Side-chain swaps in a nanobody directed at an HPr family phosphocarrier protein

The target was an HPr family phosphocarrier protein from Domibacillus: MTMLQKQIVVGLDPGLESRAASHFVQKASSFSSDILLIKNEKKVAAKSIMGIMASAIRQGDNVTLITNGQDEEKAIHVLGGILTSGFDK

The starting nanobody, numbered sequentially along its chain, was: EVKLVESGGGLVQPGGSLRLSCAASGSIFIFQEMGWYRQTPGKQRDLVADIASDGRTLYGDSVKGRFTISRDNTKNTVYLQMNSLKPEDTAVYYCYGFFSSRTMYWGQGTQVTVSS

A model of the two together, with the target as the first chain:
């Protein structure tokens, strides 16, 4: 079993919209792992631009981040950090 | 093996136009999304445009109204028409294709330079 998951309260202000969403998706796409976000029991592929934009994930939302693959540990730490604390300016 | 091959990049004067193409070979499936990111040295890749297999489009704010993305599913090819080019559009443009809610395929990049 190599899958990892982490429950996150989104700290990224204002969340995954516009440029932040596109940068999050680009970063997610740099990993070989499968990467999912779950909000309100709805699954979203972290590598889908359309999916992430439609997900309406905002600051304060509770999401589950799931990573599964060779680099799942790096993926969950990097992407979890972005969701919790945001990008550096 | 799936390969994405970009073409159409080059040098153009400000105000000019270029059309980028990206064809997928080795694929028997239609990508759920295809599109373009661009990168200038020392910066993160930024979304330029994304197009879904059903034709829905999304553009980065800096290119709206100037760039148009389209795709031909029968040729498994995505196009980017770039009009009213500015020096700020200078970048390496990377084609991508997204399939099966899992896999992102990337092209090798093509240089676009907007300079007088």
């Amino acid at each position: 079993m190599t899958m990892l998951q982490k429950q996150i309260v989104v700290g990224l202000d204002p969340g995954l919209e516009s440029r932040a969403a596109s940068h999050f998706v680009q970063k997610a796409s740099s990993f070989s792992s499968d990467i999912l976000l779950i909000k309100n029991e709805k699954k979203v592929a972290a590598k889908s631009i359309m999916g992430i934009m439609a997900s309406a994930i905002r600051q304060g939302d509770n999401v589950t981040l799931i990573t599964n693959g060779q680099d799942e540990e790096k993926a969950i730490h990097v992407l979890g950090g972005i969701l919790t604390s945001g990008f550096d300016k | 093996e799936v390969k994405l091959v970009e073409s159409g990049g080059g040098l153009v004067q400000p105000g000019g136009s270029l059309r980028l193409s990206c064809a997928a070979s080795g694929s028997i499936f239609i990508f759920q999304e295809m599109g373009w990111y661009r990168q200038t040295p020392g910066k993160q890749r930024d979304l330029v445009a994304d197009i879904a297999s059903d034709g829905r489009t999304l553009y980065g704010d800096s290119v709206k109204g100037r760039f148009t993305i389209s795709r031909d599913n029968t040729k498994n090819t995505v196009y980017l028409q770039m009009n009213s080019l500015k020096p700020e559009d200078t970048a390496v443009y990377y084609c991508y294709g997204f399939f099966s809610s899992r896999t992102m395929y990337w092209g090798q990049g093509t240089q676009v330079t907007v300079s007088s």

All structures and outcomes described here were computed, not measured by experiment.

1. Swapping S to G at position 101, in CDR3, was predicted to make the binder bind better than the starting design. The serine had grazed target A45, and the glycine only brushed target D34. Binder F98 gained contact with target A45, although binder R102 lost its salt bridge to target D34. Glycine allows backbone conformations that serine disfavors, so the loop may have settled more comfortably. This variant became the current lead.

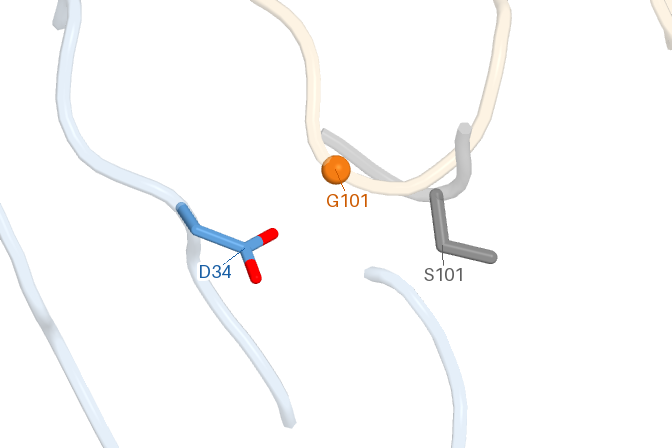
S to G at position 101 near target D34, with the old binder laid onto the new pose; in close-ups the old side chain is gray, the new one orange and target residues blue. Here and below, any dashes link polar atoms that lie close in one sampled model; the text counts only contacts that most of the models share.

2. A variant with L to F at position 58 in CDR2, R to A at 102 and T to R at 103 was judged about equal to the current lead in predicted binding. The phenylalanine kept the leucine's contact with target I49 but exchanged target M53 for S22. Binder A102 rested against target D34, which binder R103 hardly reached. In the framework, Y37 and the L47 backbone formed hydrogen bonds to target S29 and Q26, while bonds to target S22 and H23 disappeared. Gains and losses may have cancelled, and the swaps were not kept.

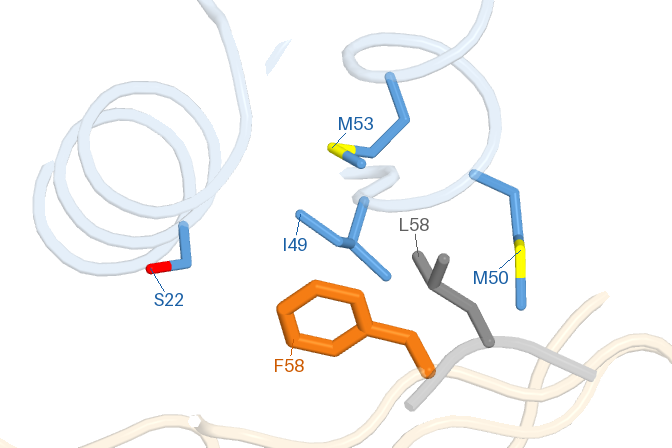
L to F at position 58, with target S22, I49, M50 and M53.

3. With E to G at position 33, L to V at 58 and G to M at 101, the complex was predicted to be far looser than with the current lead. No reliable pose emerged. Binder E33, in CDR1, had hydrogen-bonded to target S48 and lain against M50, which glycine has no side chain to do. Valine also shortened the reach toward target I49, and methionine added bulk to CDR3. Any of these could have been responsible.

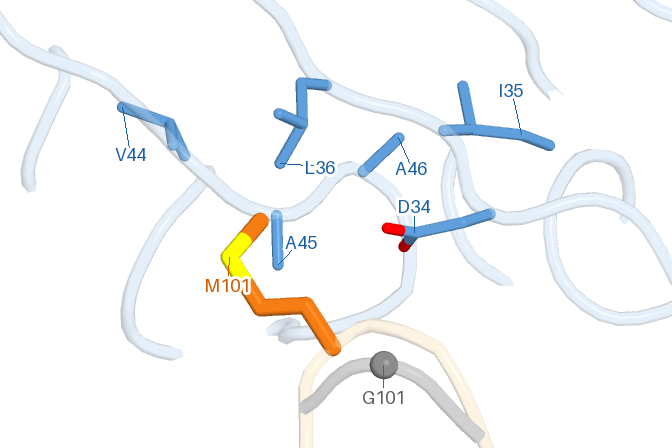
G to M at position 101, laid onto the earlier pose, near target D34, L36 and A45.

4. Swapping D to I at position 50, in CDR2, brought predicted binding down. Both side chains touched target I49 and M50, so the greater hydrophobicity reached no new partner. Framework residues Y37 and D46 lost hydrogen bonds to target S22 and H23, though others formed elsewhere. The branched side chain may have disturbed how the binder sat, and the current lead stood.

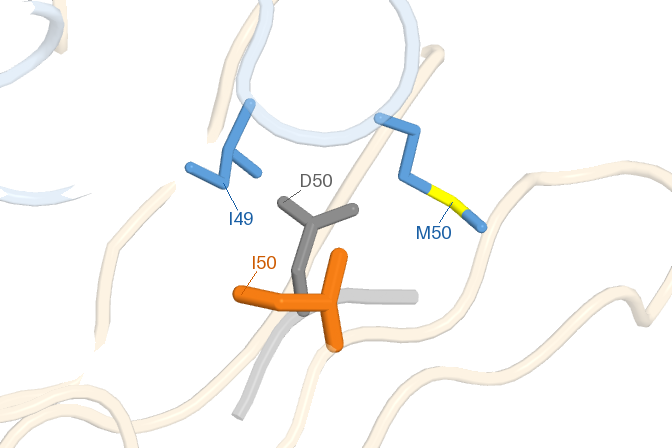
D to I at position 50, with target I49 and M50.

5. Together, S to A at position 53, L to F at 58 and F to L at 98 were predicted to improve binding. Binder position 53, in CDR2, had no consistent target contact before or after. In CDR3, L98 stayed against the target's K47–S48 loop but gave up A45. Binder F58 again met target S22 and I49, and the framework bonds to target S29 and Q26 seen in variant 2 returned. That recurrence suggested that the ring shaped the framework's fit, without showing which swap brought the gain. All three were carried forward.

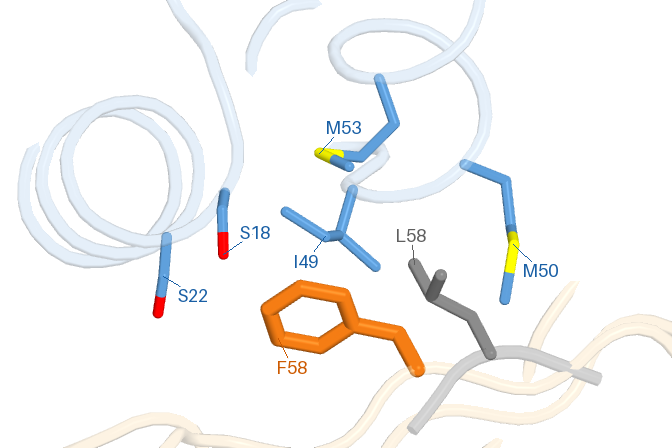
L to F at position 58, with target S18, S22, I49, M50 and M53.

6. The variant bearing I to T at position 28, R to A at 102 and T to R at 103 was judged a better binder in the prediction. Position 28, in CDR1, stayed clear of the target. In the current lead, R102 had regained its salt bridge to target D34. That role now passed to R103, whose predecessor had made no lasting contact, while the small A102 fitted against D34 and L36 on the target's strand. This plausibly satisfied both a charge and a nonpolar patch, though the same pair had brought no net gain in variant 2. All three swaps entered the current lead.

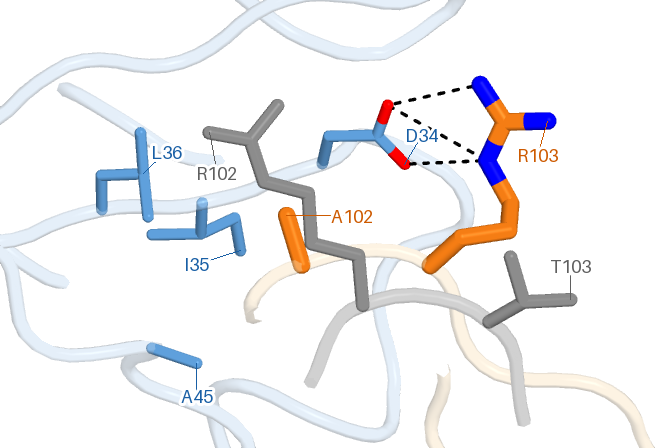
R to A at position 102 and T to R at 103, with target D34, I35, L36 and A45.

7. The complex carrying E to D at position 33, F to L at 58 and A to R at 102 was expected to be much looser. The shorter acid still hydrogen-bonded to target S48 but no longer packed against it or M50. Binder L58 touched target I49, M50 and M53, while binder R102 paired with target D34 and left L36. The pose shifted, and the framework traded its bonds to target Q26 and S29 for contacts with R19 and H23. The new polar contacts apparently did not compensate, and the variant was dropped.

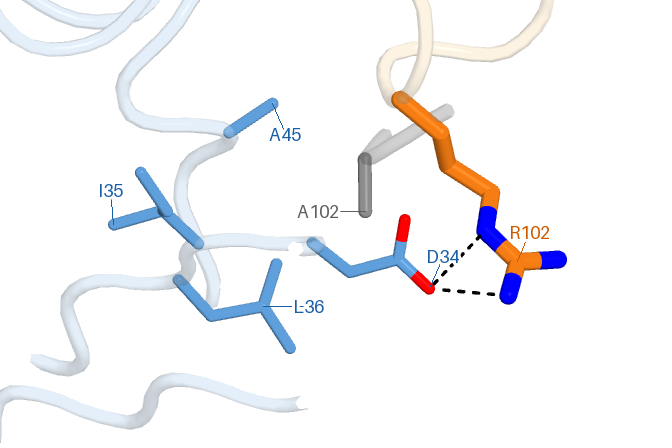
A to R at position 102, with target D34, I35, L36 and A45.

8. Swapping E to I at position 33, R to E at 56 and F to V at 58 sent predicted binding sharply down. The model could not place this variant with confidence. Isoleucine could not supply the hydrogen bond to target S48, glutamate replaced the long CDR2 arginine that had lain on target M50, and valine removed the ring from target I49. Three neighboring contacts changed at once, so their costs could not be separated.

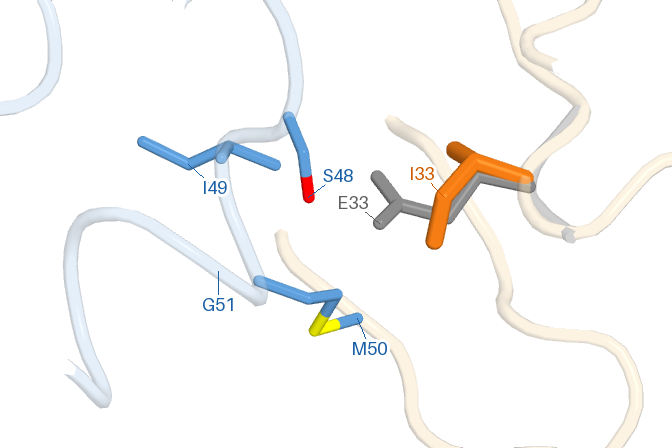
E to I at position 33, laid onto the earlier pose, with target S48, I49, M50 and G51.

9. The combination of T to D at position 57, F to H at 58 and L to I at 98 was predicted to make binding far worse. No dependable pose was found. Binder T57, in CDR2, had only skimmed target M50, whereas F58 and L98 had packed against target I49 and the K47–S48 loop. A smaller, polar ring beside a new negative charge may have suited the hydrophobic I49 poorly, and isoleucine's earlier branching may also have mattered.

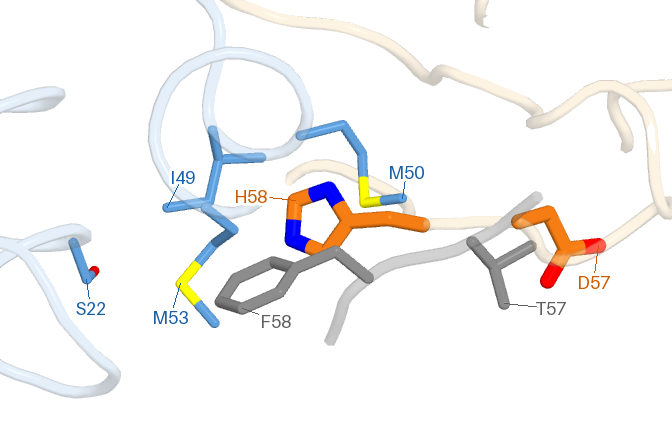
F to H at position 58 and T to D at 57, with target S22, I49, M50 and M53.

10. A variant with E to Y at position 33, T to M at 57 and F to V at 58 was judged far weaker in modelled binding. Its placement was again uncertain. Tyrosine can hydrogen-bond, but it may have been too bulky for the glutamate's place beside target S48 and M50. However, V58 was shared with variants 3 and 8, so neither the tyrosine nor the methionine could be singled out.

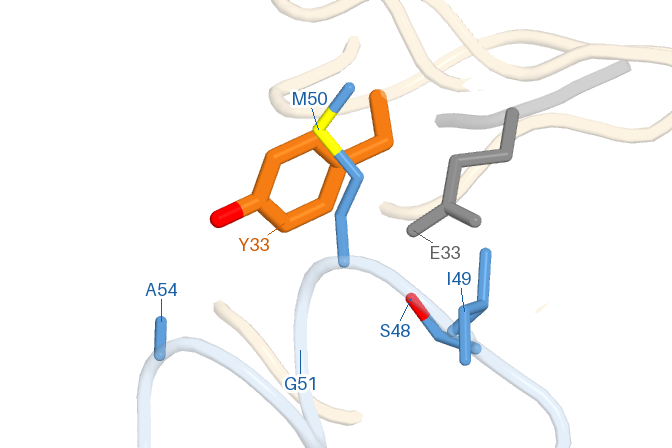
E to Y at position 33, with target S48, I49, M50, G51 and A54.

11. With F to W at position 58, A to P at 102 and R to S at 103, the complex was predicted to be about as tight as with the current lead. Tryptophan covered target I49 and also reached S22, and proline preserved the contacts with target D34 and L36. Serine gave up the salt bridge to target D34, while binder M104 gained contact with target S29. The bridge therefore seemed dispensable, or its loss was offset. The current lead was retained.

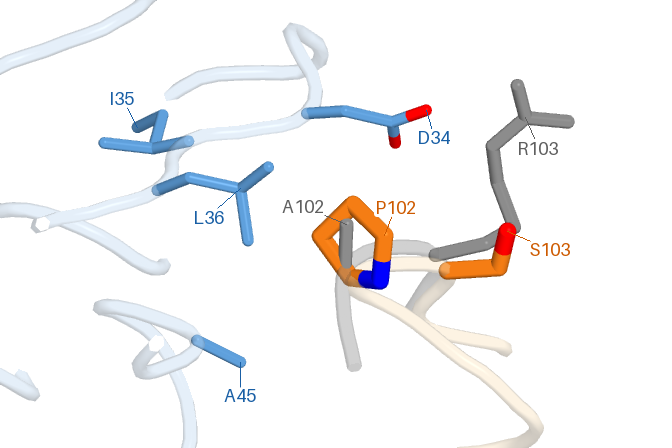
A to P at position 102 and R to S at 103, with target D34, I35, L36 and A45.

12. Swapping F to L at position 31, F to I at 58 and L to E at 98 lowered predicted binding greatly. Position 31, in CDR1, held no stable contact in either form. Binder I58 left target I49 for M50 and M53, and the framework bonds to target Q26 and S29 vanished, as in variant 7. Binder E98 scarcely met target K47, despite their opposite charges, and lost S48. Nonpolar packing seemed to suit that loop better than an added charge.

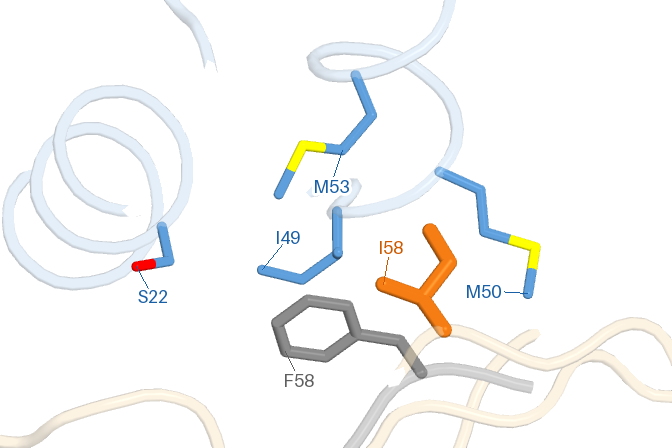
F to I at position 58, with target S22, I49, M50 and M53.

13. The single swap of D to V at position 50 was predicted to weaken binding. Valine touched target I49 just as aspartate had, but binder R56 came away from target M50, and small gains appeared elsewhere. As with isoleucine in variant 4, a branched hydrophobic residue fared worse than aspartate. The contacts offered no clear common cause, and D50 stayed.

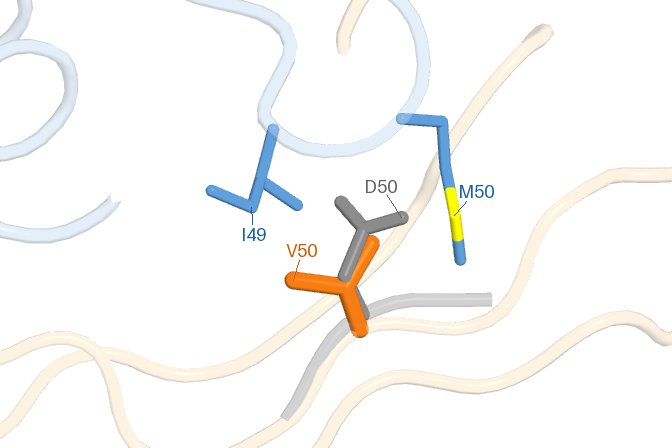
D to V at position 50, with target I49 and M50.

14. The variant combining R to L at position 56, A to M at 102 and M to W at 104 was judged far worse in computed binding. It yielded no trustworthy pose, even with E33 and F58 intact. The replaced residues had touched target M50, the D34–L36 patch and K47, respectively. Two larger side chains may have crowded CDR3, or leucine may have failed to replace the arginine's contact.

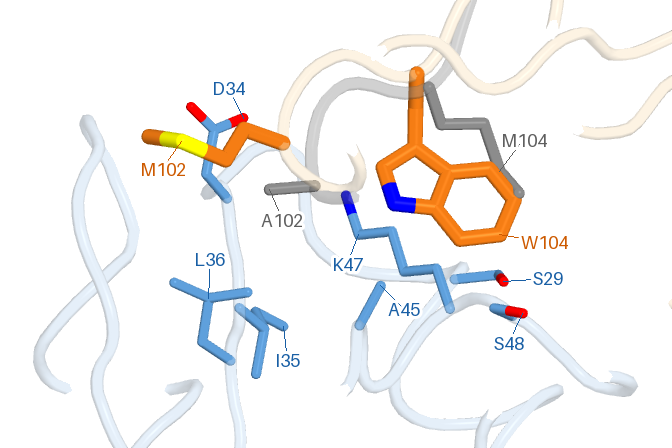
A to M at position 102 and M to W at 104, laid onto the earlier pose, with target S29, D34, L36 and K47.

15. The complex with F to D at position 58 was expected to be far looser than with the current lead. This swap alone was enough to leave the pose unresolved. The ring had covered target I49, and a short carboxylate would offer little nonpolar surface there while being costly to remove from water. This was the most direct evidence for the importance of binder position 58.

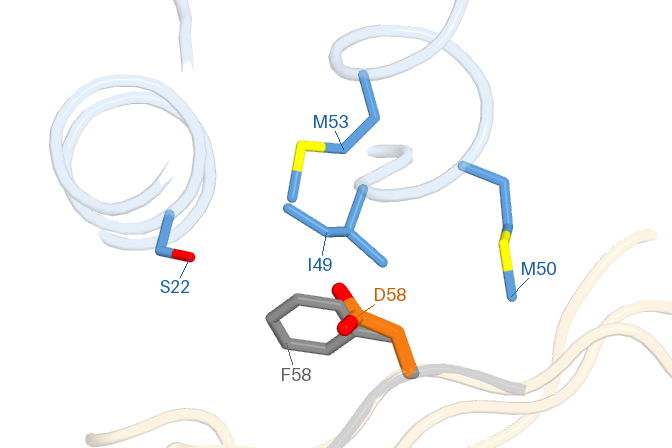
F to D at position 58, laid onto the earlier pose, with target S22, I49, M50 and M53.

16. Swapping F to K at position 58, A to T at 102 and R to T at 103 drove predicted binding far down. No convincing pose remained. Lysine put a charge where the ring had met target I49, and the threonines replaced the residues facing target D34 and L36. Since variant 11 had tolerated losing R103, and variant 15 had not tolerated a charge at 58, the lysine was the likeliest cause, though it was not isolated.

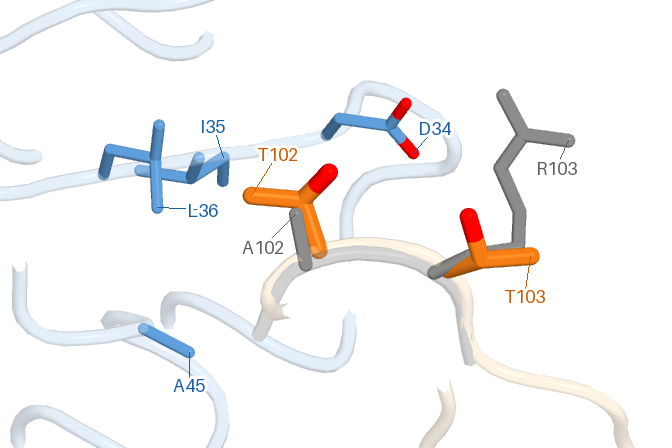
A to T at position 102 and R to T at 103, laid onto the earlier pose, with target D34, I35, L36 and A45.

The best design overall was variant 6, which carried T28, A53, F58, L98, G101, A102 and R103. It had a confidently modelled interface and was predicted to bind far better than the starting nanobody. Its sequence was: EVKLVESGGGLVQPGGSLRLSCAASGSTFIFQEMGWYRQTPGKQRDLVADIAADGRTFYGDSVKGRFTISRDNTKNTVYLQMNSLKPEDTAVYYCYGLFSGARMYWGQGTQVTVSS

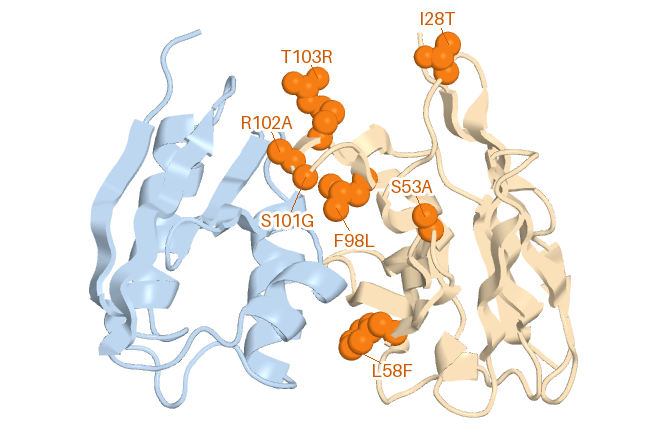
The final complex, with the target pale blue, the binder pale orange and the side chains that differ from the start as orange spheres.

The predictions favored a large aromatic residue at binder position 58, phenylalanine or possibly tryptophan, against target I49. Phenylalanine there went with hydrogen bonds from framework Y37 and L47 to S29 and Q26 on a target helix. Around target S48 to M50, the favored binder residues were D50, R56 and E33, although the last two were never swapped alone. In CDR3, the predictions favored leucine at 98 and methionine at 104 against the target's K47–S48 loop, glycine at 101, and a compact alanine or proline at 102 against target D34 and L36. Arginine at 103 supplied a salt bridge to target D34 that appeared replaceable. The clearest things to avoid were a charge at 58 and branched hydrophobic residues at 50. Smaller residues at 58, replacements for E33, and added bulk at 102 and 104 were also disfavored, but only in combination with other swaps.